Interviewer: A binder for this site has to cover greasy aromatic and aliphatic side chains while accommodating the charges scattered among them. The target is 2-amino-4-hydroxy-6-hydroxymethyldihydropteridine pyrophosphokinase from Hallella bergensis, and the binder is a 69-residue minibinder.

Target sequence: MNKYSVILCLGSNVDQADHIDYARRILSERFDNVRLTRNLWTEPVGPSPARYLNCLAAFDTKLSYSDLNSMLKGIEREMGRNAEDKAEHLVKIDIDILKYDHTPYHLQDWERSYVKQLMKEIRGNYNS

Starting binder sequence: GLEELEELAENFFEMLAFFLEDVEEEEEEEMDEEEKEEAKAEIILKVLAYYAKRLAEKIQEMEEEEEAQ

Predicted starting complex, target first:
Amino acid sequence: MNKYSVILCLGSNVDQADHIDYARRILSERFDNVRLTRNLWTEPVGPSPARYLNCLAAFDTKLSYSDLNSMLKGIEREMGRNAEDKAEHLVKIDIDILKYDHTPYHLQDWERSYVKQLMKEIRGNYNS
Amino acid sequence: GLEELEELAENFFEMLAFFLEDVEEEEEEEMDEEEKEEAKAEIILKVLAYYAKRLAEKIQEMEEEEEAQ
């Protein structure tokens, strides 16, 4: 069975620690052997009433990109993502695919220092 | 300024190397040479298109700043 390497970026700008912790638990329950980095506070790029808290998650999956993306959007909705929050630039949780198999996505995020920093944790002795 | 353009160029090469190395390290049983070439071409196209746009935007910003001063 083919497995695809995946890297996700989680982000929240409201009740950040609670939302990130909850999303981290859901991912660990739904996927096998998820590797999670520490959380980092980051400055928003666009309009935002507060700073973001971000982390990365890495795992292998048999899901296609489309099915994975649909599942991730489902998690965002389960956590209360709605149109009113969007209008206020509030993000309870964003879960973006930064890499699927060998293909990068969201290249602007890969340029950010926090992504480069947290990627060292995924490739290093983070799990030991 | 010129330092920002140099940083952008460095980021481009770092990004390219990072993702291309990922493909090169695959075992032959997982990806043959033709599959590797196709994956690398896709990575090159995506990364190049992104950084070409970033460079053009930065040059325009610098030209506008010079005209304003």
């Amino acid at each position: 069975m083919n497995k695809y390497s995946v890297i996700l970026c989680l982000g929240s700008n409201v009740d950040q620690a609670d939302h990130i912790d909850y999303a981290r638990r859901i991912l660990s329950e739904r996927f096998d052997n998820v590797r999670l980095t520490r959380n980092l506070w980051t400055e928003p790029v666009g309009p935002s009433p507060a700073r973001y808290l971000n982390c990365l998650a890495a795992f292998d999956t048999k899901l296609s990109y489309s099915d994975l993306n649909s599942m991730l959007k489902g998690i965002e909705r389960e956590m209360g993502r709605n149109a009113e929050d969007k209008a206020e630039h509030l993000v309870k949780i964003d879960i973006d695919i930064l890499k699927y198999d060998h293909t990068p996505y969201h290249l602007q995020d890969w340029e950010r220092s926090y992504v480069k920093q947290l990627m060292k944790e995924i490739r290093g002795n983070y799990n030991s | 300024g010129l330092e920002e353009l140099e940083e952008l160029a460095e980021n481009f090469f770092e990004m390219l190397a990072f993702f291309l190395e990922d493909v090169e390290e695959e075992e032959e049983e997982e990806m043959d040479e033709e599959e590797k070439e196709e994956a690398k071409a896709e990575i090159i196209l995506k990364v190049l298109a992104y950084y070409a746009k970033r460079l053009a935007e930065k040059i325009q910003e610098m030209e506008e700043e010079e005209e304003a001063q």

How do the two meet?

Designer: Nothing here is measured in a lab; the structures and the effect of every change are computational predictions. Two binder helices and their connecting loop lie against the target, mainly from Lys99 to Arg123. Each mutant is compared with the reference, the best design so far.

Interviewer: Take D22S/R54H. The binder's Asp22 pairs with target Lys99 and hydrogen-bonds to His102, while its Arg54 pairs with target Glu111.

Designer: This mutant is predicted to bind more weakly, so we keep the starting design. Ser22 only grazes its partners, and His54 has none. Losing the salt bridges probably explains it, though their separate costs are unknown.

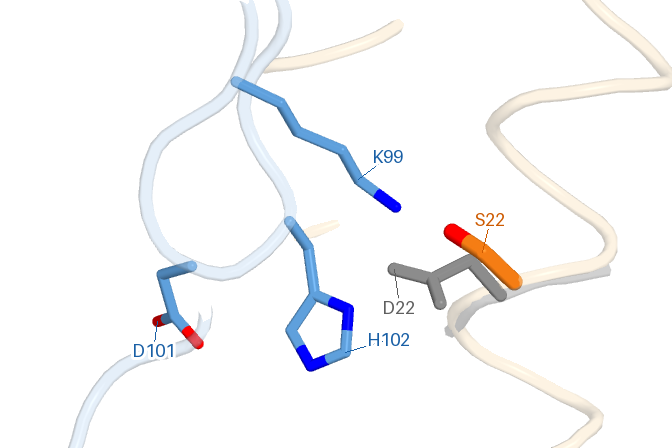
D22S beside target Lys99, Asp101 and His102, with the old side chain gray, the new one orange and target residues blue. The close-ups each come from a single predicted structure, whose polar contacts are dashed; the description keeps to bonds found in a majority of the models.

Interviewer: What about N11A? Asn11, on the binder's first helix, hydrogen-bonds to target Lys116.

Designer: Predicted binding is essentially unchanged, and the reference stays. Ala11 just brushes target Glu111. The lost bond seems worth little here, perhaps because water can satisfy the lysine equally well.

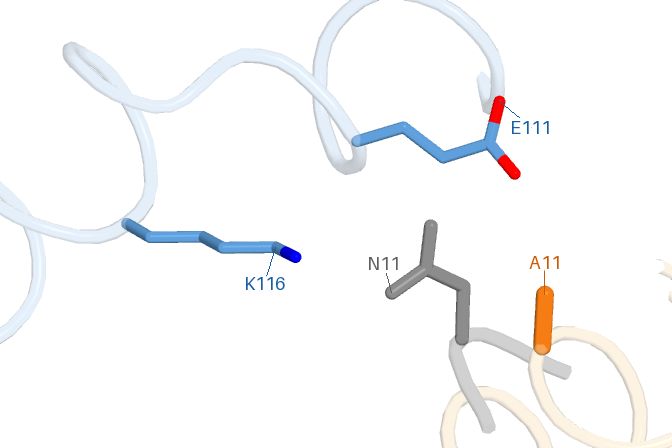
N11A with target Glu111 and Lys116.

Interviewer: Y51F removes a hydroxyl from the second helix, where Tyr51 rests against target Glu111 and hydrogen-bonds to it.

Designer: That is expected to enhance affinity, and it becomes the reference. Yet Phe51 makes no lasting contact with the target, and binder Met15 loses touch with target Trp110. The contacts don't explain the gain.

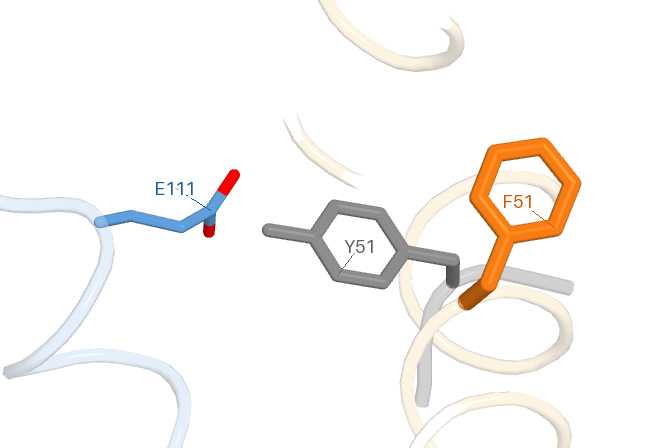
Y51F near target Glu111.

Interviewer: And K46L? Lys46, on the same helix, lies against Thr103 and Pro104 in the target's loop.

Designer: The calculation shows no real preference, so Lys46 stays. Leucine only skims those residues and Leu107, suggesting that neither the charge nor the snugger contact matters much in this design.

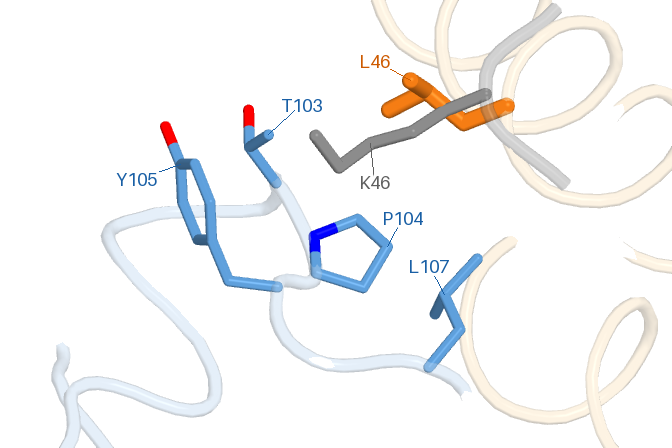
K46L with target Thr103, Pro104, Tyr105 and Leu107.

Interviewer: Consider E26A/E30D/V47L. In the binder's loop, Glu26 touches and hydrogen-bonds to target His102, while Glu30 has no regular partner. Val47, on the second helix, hardly reaches target Leu107.

Designer: Predicted binding is improved, and all three carry forward. Leu47 now packs against Leu107, Ala26 nearly lets go of His102, and Asp30 has no steady partner. Binder Met15 shifts from Leu107 to Trp110, and Asn11 gains a hydrogen bond to target Glu111. Better hydrophobic filling by the longer leucine is plausible, but no change is tested alone.

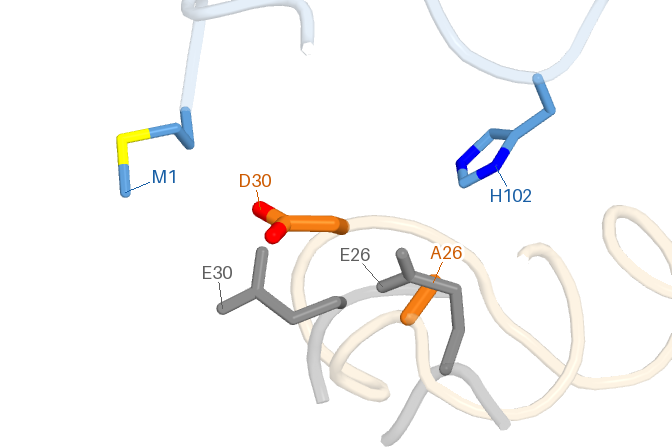
E26A and E30D with target Met1 and His102.

Interviewer: F18H/D22S/E25P alters the first helix. Phe18 nestles among target Lys99, Trp110, Met119 and Arg123. Asp22 holds Lys99 and His102, and Glu25 forms a salt bridge with Arg123.

Designer: The calculation strongly disfavors it, and it is dropped. His18 keeps only Trp110, Ser22 makes hydrogen bonds but no salt bridge, and Pro25 loses Arg123. A smaller, polar ring probably covers this patch poorly, and proline may disturb the helix. Both mutants containing D22S fare worse, but each has other possible culprits.

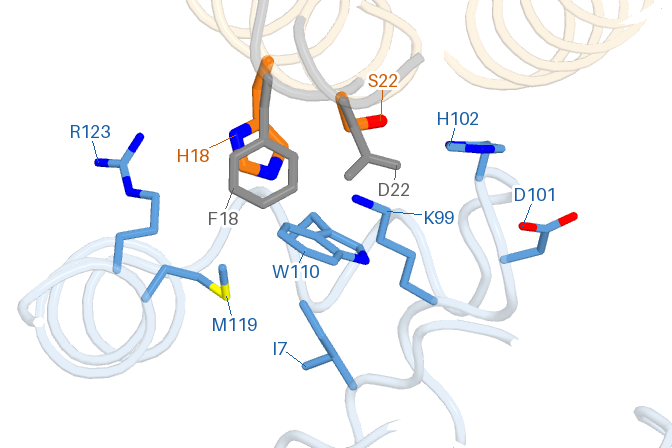
F18H and D22S amid target Ile7, Lys99, Asp101, His102, Trp110, Met119 and Arg123.

Interviewer: How does M15A/A39K fare? Met15 leans on target Trp110, and Ala39, on the second helix, makes no consistent contact.

Designer: The pair is predicted to stabilize the complex and gives us a new reference. Ala15 still touches Trp110, while Lys39 reaches target His102 and Thr103, hydrogen-bonding to the latter. Binder Leu8 meets Glu111, Asn11 bonds to that residue's backbone, and Glu10 takes over from Glu14 in pairing with Lys116. Glu25 loses its salt bridge. Lysine's reach may help, or alanine may let the first helix settle differently.

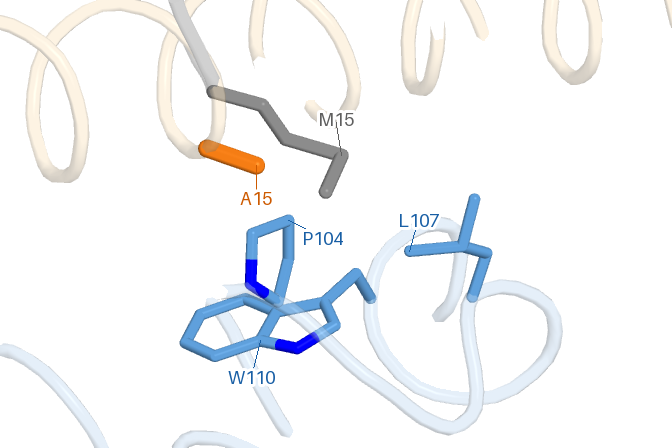
M15A with target Pro104, Leu107 and Trp110.

Interviewer: Now F19Y/K39G. Phe19, on the first helix, is surrounded by target Lys99, His102, Thr103, Pro104 and Trp110. Lys39 holds His102 and Thr103.

Designer: This is expected to reduce affinity sharply, so neither is kept. Tyr19 retains just a glancing contact with His102, and Gly39 has none. The enclosed site may have no room for a hydroxyl, while glycine both removes the lysine's contacts and tends to loosen a helix.

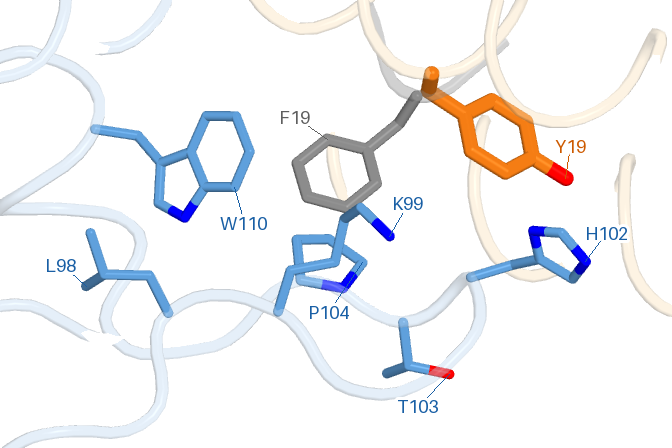
F19Y with target Leu98, Lys99, His102, Thr103, Pro104 and Trp110.

Interviewer: What of N11S/Y50H? Asn11 now hydrogen-bonds to target Ser113, Lys116 and the Glu111 backbone. Tyr50, on the second helix, covers target Leu107, Gln108 and Glu111, hydrogen-bonding to the last.

Designer: Predicted binding is about the same, and the reference holds. Ser11 keeps the backbone bond but gives up the others. His50 reproduces the tyrosine's contacts, presumably because it too is a ring that can donate a hydrogen bond.

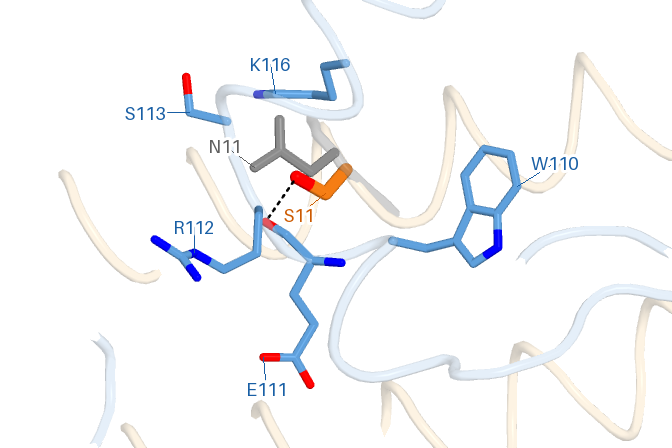
N11S with target Trp110, Glu111, Arg112, Ser113 and Lys116.

Interviewer: E10K/N11L/A15L changes three first-helix residues. Glu10 pairs with target Lys116, Asn11 has those hydrogen bonds, and Ala15 touches Trp110.

Designer: The calculation neither favors nor disfavors it, so it isn't adopted. Lys10 loses the salt bridge, Leu11 simply rests on Glu111, and Leu15 contacts Trp110 and Tyr126. Binder Phe18 slips off Ile7 and Trp110. Added hydrophobic contact may offset the losses, or those polar bonds may count for little.

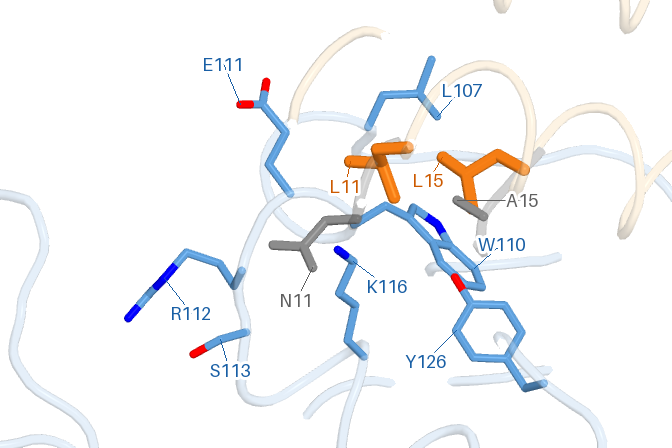
N11L and A15L with target Leu107, Trp110, Glu111, Arg112, Ser113, Lys116 and Tyr126.

Interviewer: And N11I alone, replacing the same asparagine beside target Glu111, Ser113 and Lys116?

Designer: It is predicted to bind far more weakly and is discarded. No reliable bound arrangement emerges, so there are no new contacts to interpret. Lost hydrogen bonds seem an insufficient reason, since mutants with alanine or leucine here hold up. Isoleucine branches right next to the backbone, which might crowd this spot, but that is conjecture.

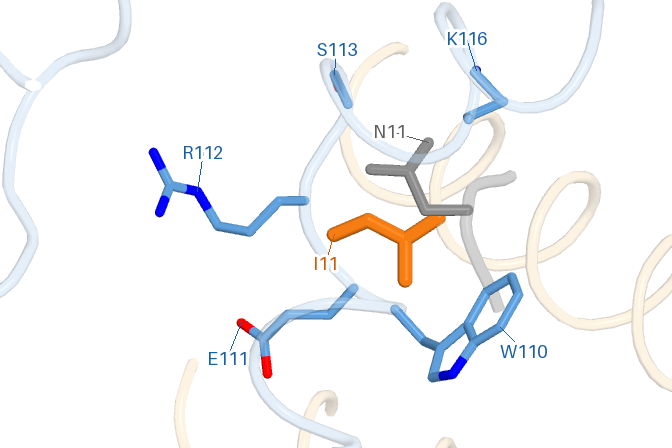
N11I laid onto the reference pose, with target Trp110, Glu111, Arg112, Ser113 and Lys116.

Interviewer: Take N11S/E33P/Y50H. Asn11 and Tyr50 both bond to target Glu111, among their other contacts, while Glu33, early in the second helix, has no steady target partner.

Designer: No appreciable change in affinity is expected, and we stay with the reference. Ser11 and His50 behave as before, and Pro33 stays off the interface, though binder Asp30 loses its bond to target His102. Proline is often tolerated near the start of a helix, which may apply here.

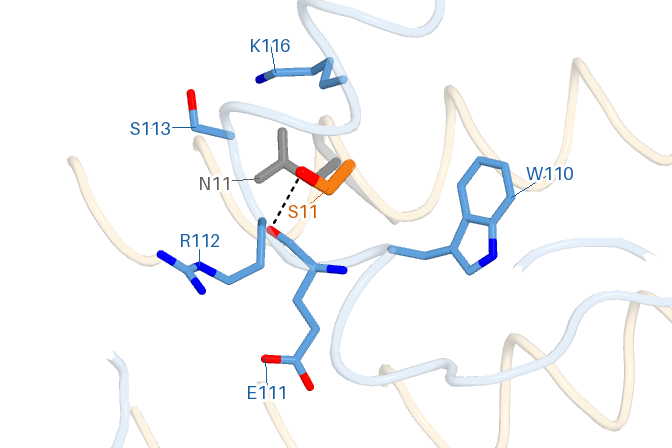
N11S, in the mutant that also carries E33P/Y50H, with target Trp110, Glu111, Arg112, Ser113 and Lys116.

Interviewer: E10W/Y50S replaces the glutamate paired with target Lys116 and the tyrosine lying over Leu107, Gln108 and Glu111.

Designer: Predicted binding stays level, and neither carries forward. Trp10 merely brushes Lys116. Ser50 still touches Leu107 and bonds to Glu111, although binder Lys46 and Leu47 lose Leu107. A ring at 50 therefore looks optional, and the bond to Glu111 is a common thread.

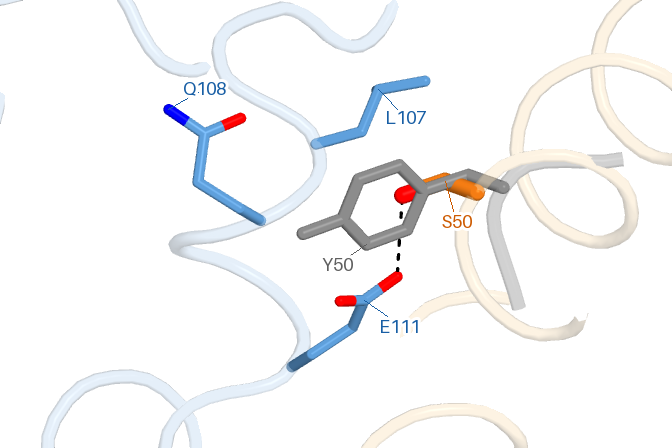
Y50S with target Leu107, Gln108 and Glu111.

Interviewer: What does E10Q do by itself, taking the charge off target Lys116's partner?

Designer: It leaves predicted binding much as it was, so Glu10 remains. Gln10 makes only faint contact with the lysine. Together with the lysine and tryptophan mutants, this suggests that the salt bridge is dispensable.

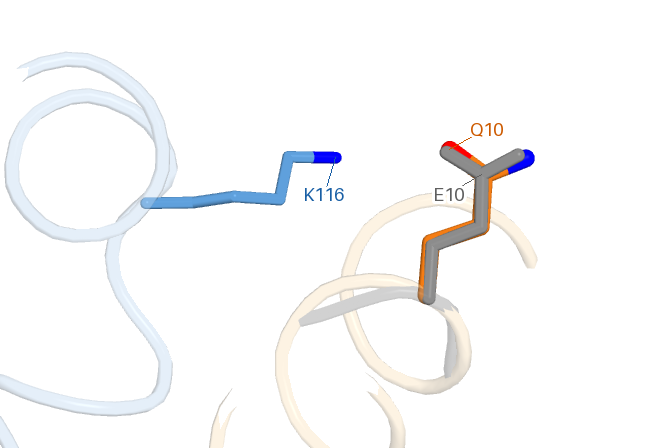
E10Q beside target Lys116.

Interviewer: Consider A15E/F19M. Both old residues touch target Trp110, and Phe19 also meets Lys99, His102, Thr103 and Pro104.

Designer: These changes are predicted to destabilize the complex and are set aside. The binder shifts position. Glu15 still touches Trp110 and pairs with Arg123, and Lys39 pairs with target Asp101, but Met19 keeps only Pro104 and Trp110. Contacts from binder Leu8, Glu10 and Asn11 are lost too. The new salt bridges apparently cannot make up for this, and either change could be responsible.

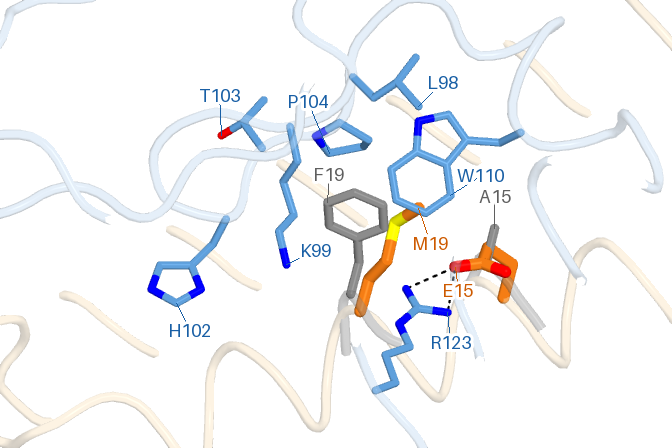
F19M and A15E with target Leu98, Lys99, His102, Thr103, Pro104, Trp110 and Arg123.

Interviewer: I43K/K46L/R54K runs along the second helix. Ile43 lightly touches target His102 and Pro104. Lys46 now bonds to the Pro104 backbone and lies against Leu107, and Arg54 pairs with Glu111.

Designer: Predicted binding is greatly reduced, and the reference stands. The mutant has no convincing docked position, so any reason is tentative. K46L is neutral in an earlier design, which casts suspicion on a charge at 43 or the loss of arginine, though Lys46 has since gained a hydrogen bond.

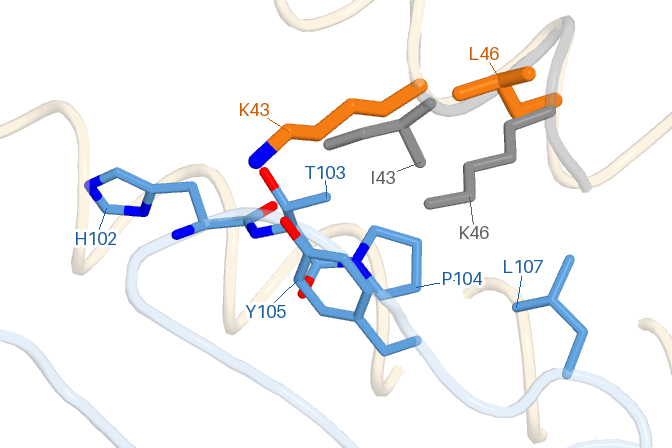
K46L and I43K laid onto the reference pose, with target His102, Thr103, Pro104, Tyr105 and Leu107.

Interviewer: Which design comes out best overall?

Designer: The one carrying M15A/E26A/E30D/A39K/V47L/Y51F. It is predicted to bind much more tightly than the start, with a confidently modelled interface.

Final binder sequence: GLEELEELAENFFEALAFFLEDVEEAEEEDMDEEEKEEKKAEIILKLLAYFAKRLAEKIQEMEEEEEAQ

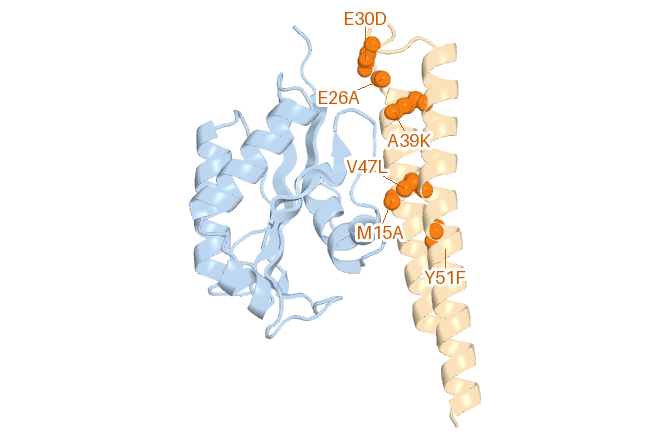
The final complex, with the target pale blue, the binder pale orange and side chains that differ from the start as orange spheres.

Interviewer: So what does this target want from a binder?

Designer: The predictions favor a hydrophobic center, with binder Phe18 and Phe19 against target Trp110 and its neighbors, and Leu47 against Pro104 and Leu107. Around it they favor Asp22 for target Lys99 and His102, Lys39 for His102 and Thr103, and Arg54 for Glu111. Most of that evidence comes from combined changes, so individual contributions are uncertain.

Binder position 15 accepts alanine or leucine, 50 accepts varied hydrogen-bond donors, and 51 does better with phenylalanine than tyrosine. Position 10 is permissive, and 11 takes several side chains, but isoleucine there is clearly one to avoid. The predictions also argue against replacing either central phenylalanine or giving up the salt bridges at 22 and 54, and suggest caution with charges at 15 or 43, proline at 25 and glycine at 39.